The target was a DUF302 domain-containing protein from Acidilobus.

Target sequence: MKKIAAEAREVVKEIRDLGYRCSEPEDVGDCLESYVELDDNVVRLVFLQPRYTDLILVKLTDEVSGCEEAIYSPRGLYVLANNPREAADAIISKAKMLIAKPRSGPS

Starting nanobody, numbered sequentially along the chain: QVQLQESGGGLVQAGGSLRLSCTYSGQGARLYAMGWFRQAPGKERETVATITSHGSFPQYADAVKGRFTISRDNAKDTVYLEMNSLKPEDTAVYYCASTRNLNRWENPDNWGQGTQVTVSS

Backbone model:
Amino acid sequence: MKKIAAEAREVVKEIRDLGYRCSEPEDVGDCLESYVELDDNVVRLVFLQPRYTDLILVKLTDEVSGCEEAIYSPRGLYVLANNPREAADAIISKAKMLIAKPRSGPS
Amino acid sequence: QVQLQESGGGLVQAGGSLRLSCTYSGQGARLYAMGWFRQAPGKERETVATITSHGSFPQYADAVKGRFTISRDNAKDTVYLEMNSLKPEDTAVYYCASTRNLNRWENPDNWGQGTQVTVSS
């Protein structure tokens, strides 16, 4: 039983508490995935197990792929957070950036 | 390469029901998002419903909400469209499509051949 499954469920709970629809995490082999809905867009959340820290690591993408491809792809955004609430806040912020046009990034 | 094959189209009276099936195969097919589209004569093809790779988060066009249900069964490599309370306006060729992009359906990666649905008044 993986530690990241419990963390992923807590993150999803925090996302739902922020008012967003978010699916239950599902095991898809080497990672867990969930989906969050924002303004009629869907963002995929890939929960990853960091090798050297107890931090929460999530890859955000608007494409479906296997766990290995998601890990090594230059596409998407990462969240690295200390706890589920911090992770949820960062996920929503970066998900909004991901579904917006990429040319509007901060200076 | 992902291959898609639709079935279950036909003629039905207004108010009736119909269930469409789309069988998918090929390497990685279960990882793709799936959707149903339709094209009536003289009109542009439009999105009807979409669903994620493991069957979560079905989304629907406004015209079909509450009447149509998309579902997915990866054990049978099939995505379904259950159509209820059919109207003549639902008459179209219905297509199954797959894509790796969750939110942009203007150019799906793969298409089926289409199945005709005709709703008579």

All structures and binding effects here were predicted from modelled interfaces, not measured.

The first design carried R100->V and was predicted to bind about as strongly as the starting nanobody. In CDR3, R100 had formed a salt bridge with target E69 and hydrogen bonded to the backbone of target V64. Valine kept only the backbone-to-backbone bond with V64, which suggested that the arginine side chain added little. The starting sequence remained the running best.

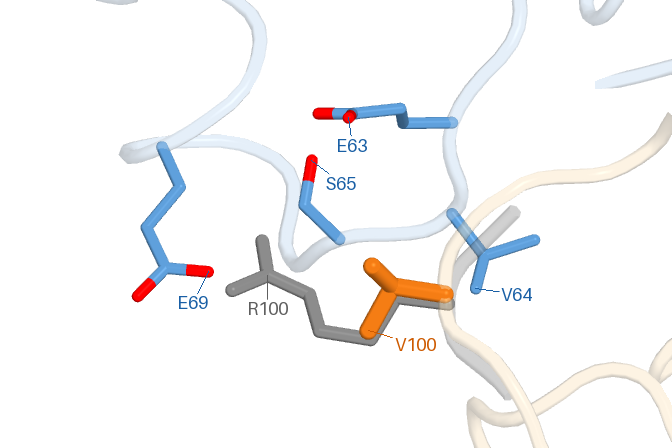
R100->V near target E63, V64, S65 and E69, with the old side chain in gray, the new one in orange and target residues in blue. In every panel, a dashed line is a polar contact in that particular model; the description keeps to bonds found in a majority of the models.

L102->I vs. the running best: roughly equivalent in predicted binding. This CDR3 leucine lay against target Y35, V42, R44, D62 and V64, and its backbone bonded to that of D62. Isoleucine kept all of this except the R44 contact, so a similarly sized hydrophobe seemed to serve. The mutation was not carried forward.

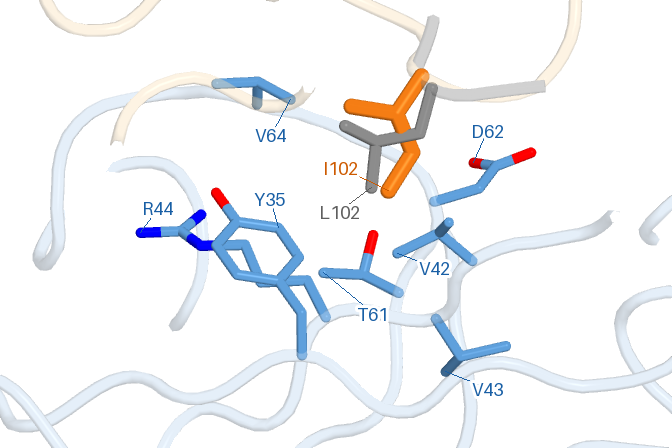
L102->I among target Y35, V42, R44, D62 and V64.

When T52->S was introduced, the predicted complex was weaker. T52, in CDR2, had rested against the ring of target Y35. Serine keeps the hydroxyl but lacks the methyl group, so lost nonpolar contact was a plausible cause, although the variant could not be placed reliably on the target.

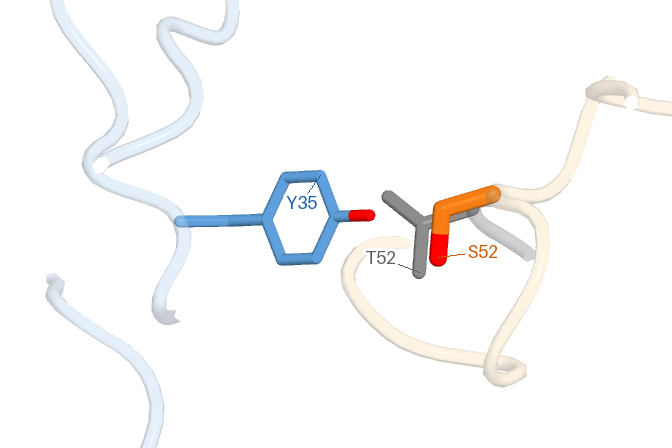
T52->S beside target Y35.

With S53->N + F57->V, predicted affinity decreased relative to the running best. Both sites are in CDR2. S53 had hydrogen bonded to target Y35, while F57 covered a broad patch formed by target R21, C22, S23, Y35, V36, E37 and V42. Valine would struggle to span that surface, but the modelled binding mode was uncertain and neither mutation could be blamed alone.

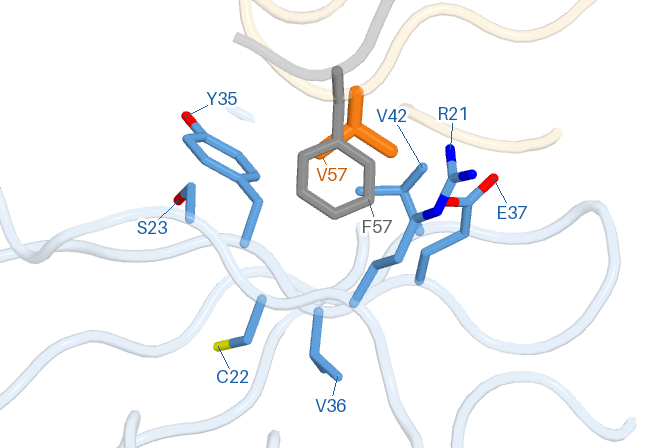
F57->V against target R21, C22, S23, Y35, V36, E37 and V42.

Engineered into the running best, L102->R loosened predicted binding. No dependable arrangement of the complex emerged. Arginine would bring a long, charged side chain into leucine's place among target Y35, V42 and V64, close to the positive R44, and that mismatch probably outweighed any attraction to target D62.

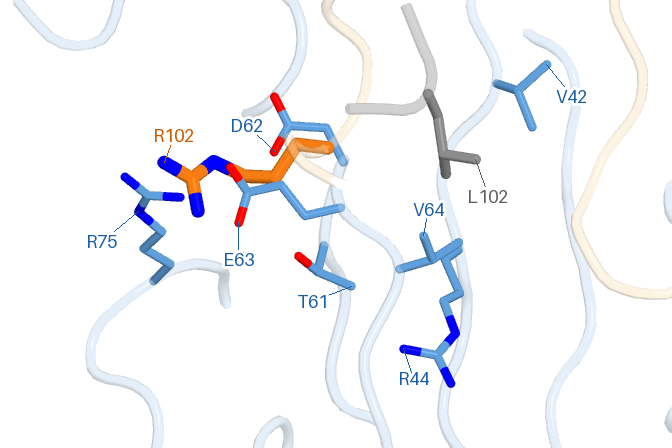
L102->R laid onto the earlier design's pose, near target V42, R44, D62 and V64.

The A33->R + L102->I design was predicted to bind more weakly than the running best. A33, in CDR1, had only grazed target V64, and the new contacts could not be established. Since L102->I alone had been tolerated, suspicion fell on the arginine, which may have been too bulky for a site that held only a methyl group.

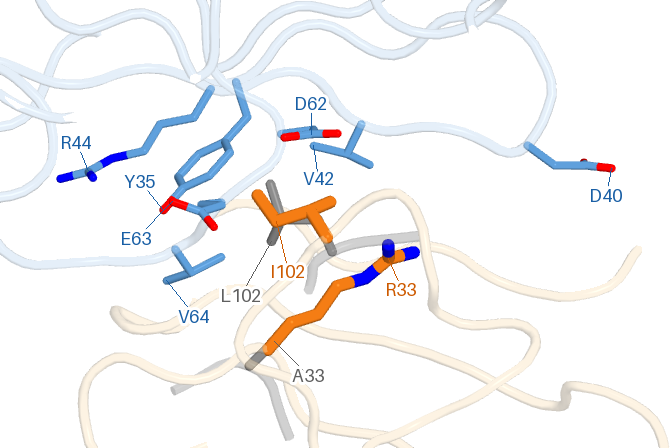
A33->R + L102->I with target Y35, D40, V42, R44, D62 and V64.

F57->N vs. the running best: weaker in the prediction. The variant's placement was uncertain, but this time position 57 had changed alone. A small polar amide presumably could not replace the phenyl ring's broad contact with target Y35, V42 and the R21 to S23 stretch.

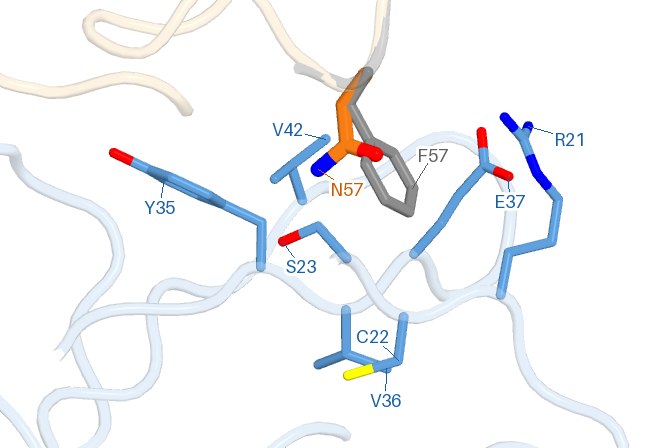
F57->N laid onto the earlier design's pose, near target R21, S23, Y35, E37 and V42.

When L31->D + N101->Y was introduced, the predicted complex was tighter, and this design became the running best. In CDR3, N101 had only brushed target D62, whereas tyrosine lay against target E63 and R75. An aromatic ring suits the aliphatic stems of such charged residues. In CDR1, L31 had skimmed target V64, S65 and G66, and aspartate stayed in light contact with V64 alone.

Elsewhere, binder P58 gained a backbone hydrogen bond to target R21 and binder Q59 met target V42. Binder R100 lost one bond to the V64 backbone, and L102 lost contact with target R44. The tyrosine offered the more visible explanation for the gain, but neither mutation was tested alone.

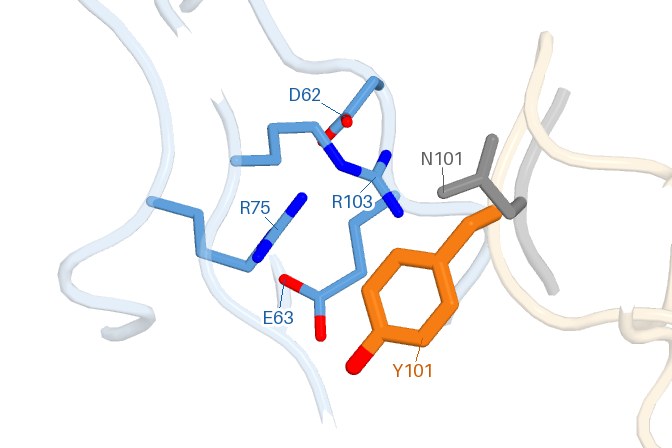
N101->Y near target D62, E63, R75 and R103.

With S53->Y + F57->L, predicted affinity fell below that of the new running best. By then binder S53 was only in loose contact with target E33 and Y35, while F57 still covered its broad patch. The model gave no trustworthy geometry. Tyrosine might have crowded position 53, leucine might have been a poor substitute for a flat ring, or both.

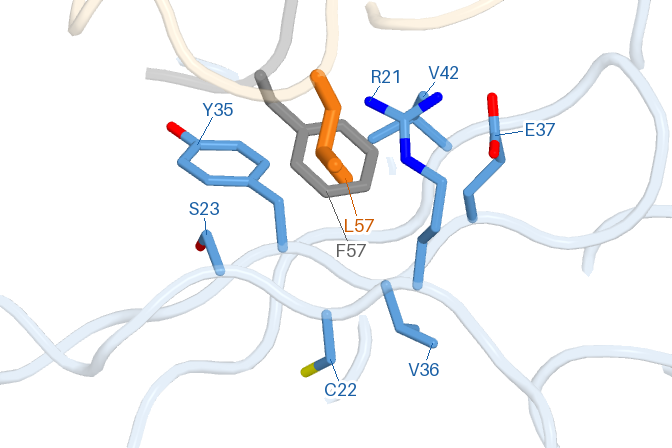
F57->L against target R21, C22, S23, Y35, V36, E37 and V42.

R100->K roughly preserved predicted binding and was not adopted. In this background R100 engaged the target only through its backbone bond with V64, which lysine retained. Together with the valine result, this suggested that the main chain mattered more here than the side chain.

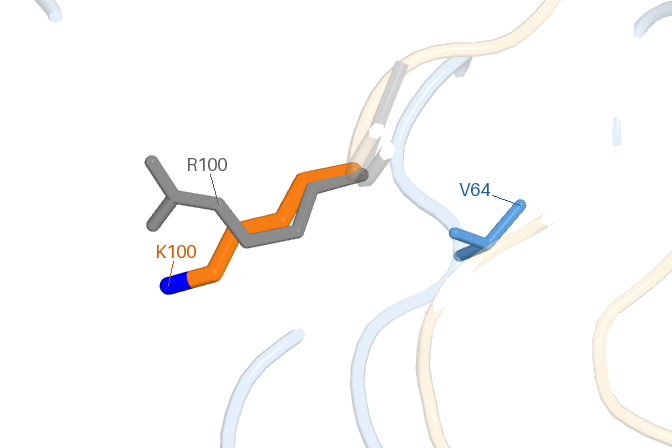
R100->K beside target V64.

The D31->Y design was predicted to bind more weakly than the running best. Binder D31 had made only marginal contact with target V64, and tyrosine could not be positioned with confidence. The contacts did not explain the loss, though a large ring may have fitted poorly at this edge of the interface.

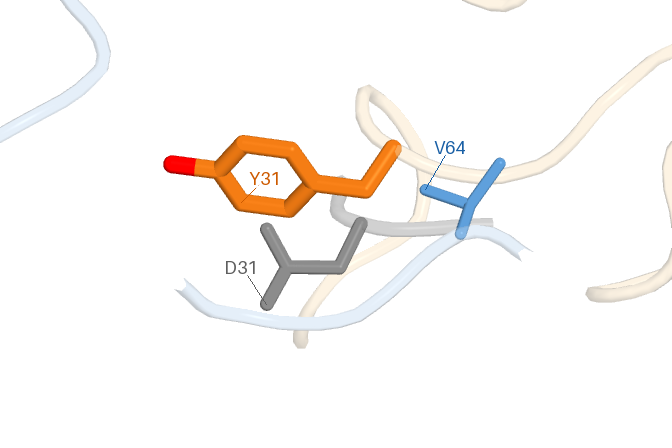
D31->Y beside target V64.

H54->N + Y101->S vs. the running best: much weaker in predicted binding. H54, in CDR2, had leaned on target V28 and hydrogen bonded to target E33, while Y101 lay against target E63 and R75. Two rings were replaced by smaller polar groups, probably stripping contact from both loops. The resulting complex was poorly defined, and the loss could not be divided between the mutations.

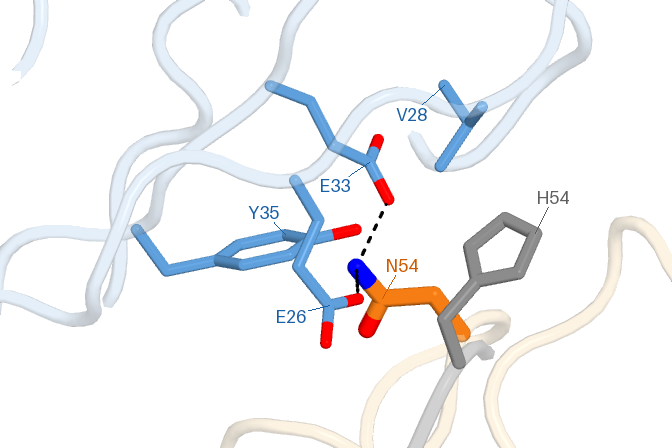
H54->N near target E26, V28, E33 and Y35.

When N103->G was introduced, the predicted complex was about as tight as before, and the running best stood. Binder N103, in CDR3, had contacted target N41 and hydrogen bonded to the backbone of target V42. Glycine gave up both and only grazed target D62 and R103. Those asparagine contacts were apparently dispensable, or their loss was offset by glycine's flexibility.

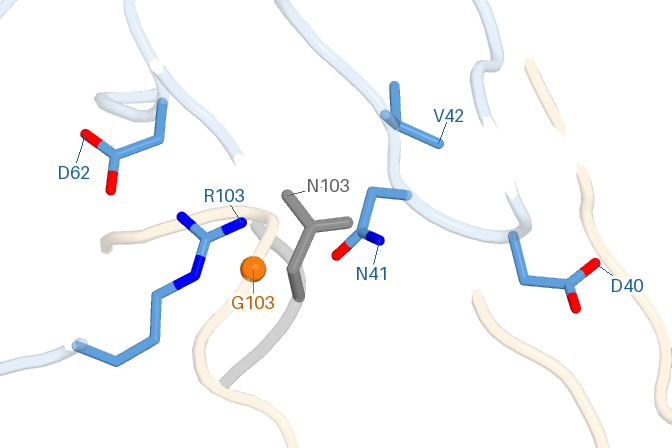
Binder N103->G near target D40, N41, V42, D62 and R103.

With Y32->H, predicted affinity approximately matched the running best. Both the old and new rings at this CDR1 position made only glancing contact with target V64, so there seemed little to gain or lose. Tyrosine was retained.

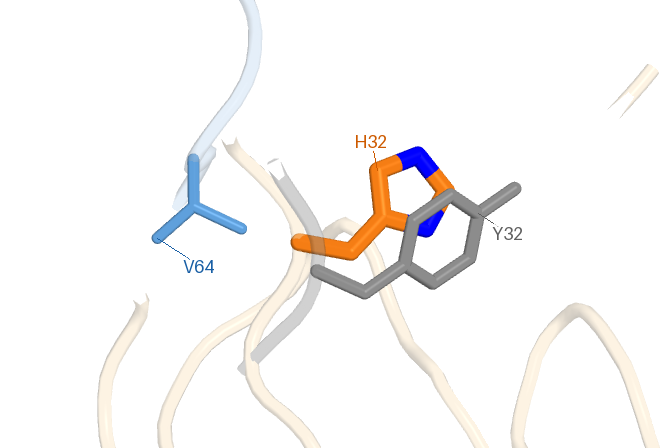
Y32->H beside target V64.

Engineered into the running best, P58->A greatly tightened predicted binding and was carried forward. Alanine kept this CDR2 position's backbone hydrogen bond to target R21, and the only other change was that binder F57 lost contact with target V36. The contacts therefore did not account for the gain. Removing proline's constraint may have let the backbone beside F57 settle more comfortably.

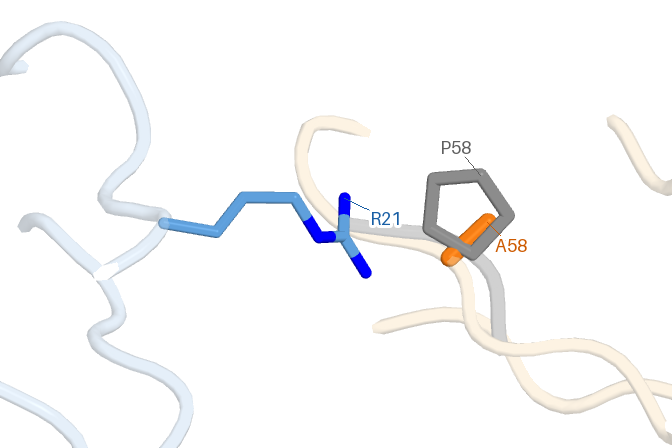
P58->A beside target R21.

The T99->A + L102->R design was predicted to bind far more weakly than the running best. At CDR3 position 99, alanine skimmed target V64 just as threonine had. R102 kept the backbone bond with target D62 and contact with Y35 and V64, but lost leucine's side-chain contacts with V42 and D62. Binder Q59 also lost its bond to the backbone of target D40 while gaining contact with E37. The arginine was the likelier culprit, given its earlier result.

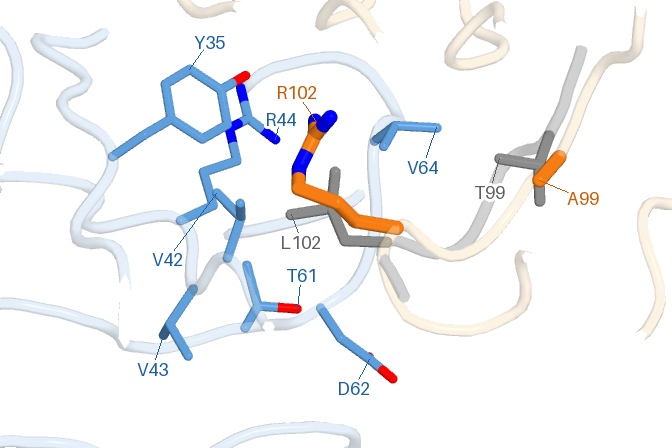
T99->A + L102->R with target Y35, V42, R44, D62 and V64.

L102->R alone vs. the running best: far weaker in predicted binding. Its binding mode was unresolved, but the result showed that arginine could produce a large loss without T99->A. The site bounded by target Y35, V42 and V64 appeared to favor a compact hydrophobe despite the acidic residues nearby.

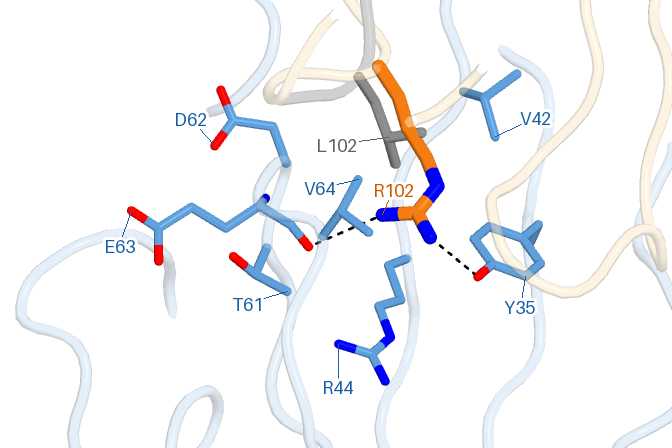
L102->R near target Y35, V42, R44, D62, E63 and V64.

When F57->S was introduced, the predicted complex was much weaker. Serine reached only target Y35, abandoning R21, C22, S23, E37 and V42. Binder A58 also lost its backbone bond to target R21, and Q59 its bond to the backbone of target D40. The phenyl ring thus seemed both to cover the surface and to hold its neighbors in place.

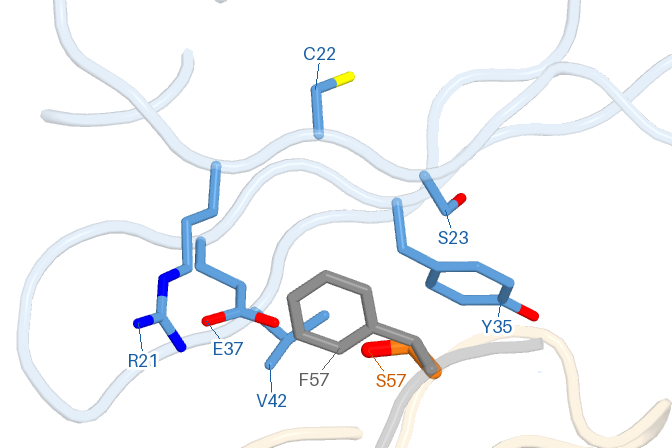
F57->S against target R21, C22, S23, Y35, E37 and V42.

With T99->V, predicted affinity increased, and this design became the running best. Valine resembles threonine in shape, with a methyl replacing the hydroxyl, and it too only grazed target V64. The new contacts appeared farther along CDR3, where Y101 met target D62 and L102 regained target R44. The benefit was probably indirect, through the way the loop was supported.

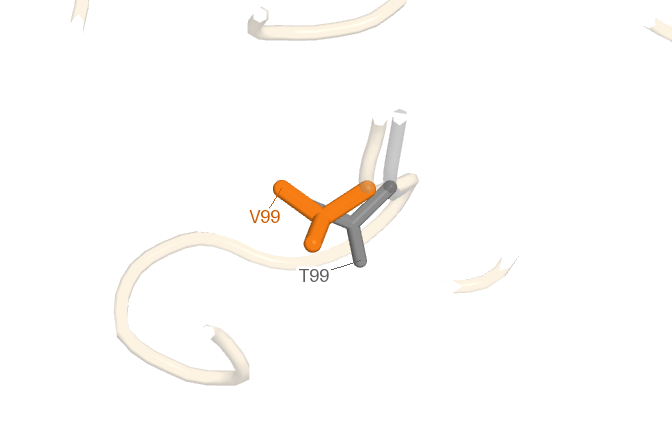
T99->V, with no target residue close enough to be drawn.

The best design overall combined L31->D + P58->A + T99->V + N101->Y. It had a confidently modelled interface and was predicted to bind far better than the starting nanobody.

Final sequence: QVQLQESGGGLVQAGGSLRLSCTYSGQGARDYAMGWFRQAPGKERETVATITSHGSFAQYADAVKGRFTISRDNAKDTVYLEMNSLKPEDTAVYYCASVRYLNRWENPDNWGQGTQVTVSS

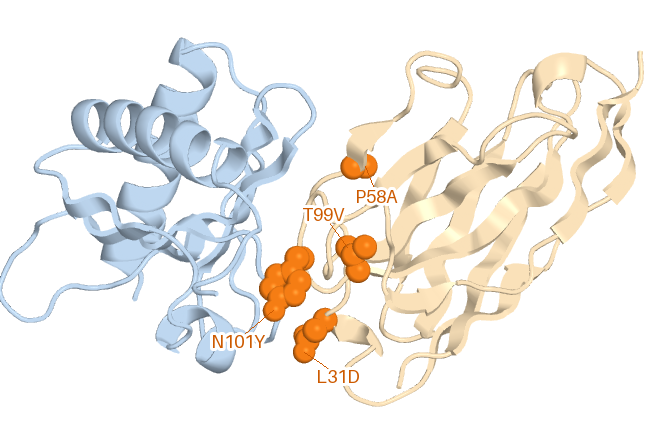
The whole final complex, with the target in pale blue, the binder in pale orange and side chains that differ from the start as orange spheres.

For this target, the predictions favored two hydrophobic anchors flanking its Y35 and V42. Binder position 57 did best with phenylalanine, which in the final complex also reached target R21 and E37. Position 102 needed a branched aliphatic residue, leucine or isoleucine, lying against target V64 with its backbone bonded to D62.

Around these anchors, the favored binder kept T52 against target Y35, H54 bonded to target E33, Q59 bonded to target E37 and the D40 backbone, and Y101 across target D62, E63 and R75. The evidence for H54 and Y101 came only from paired mutations, as did the choice of D31 over leucine, and Q59 was never varied. Alanine at 58 and valine at 99 each improved predicted binding, apparently by helping their loops fit. Positions 32, 100 and 103 tolerated the substitutions tried, even though the final model showed binder R100 salt-bridged to target E69.

The predictions argued against small or polar residues at binder position 57, arginine at 102, serine at 52 and tyrosine at 31. Less certainly, they also disfavored larger side chains at 33 and 53.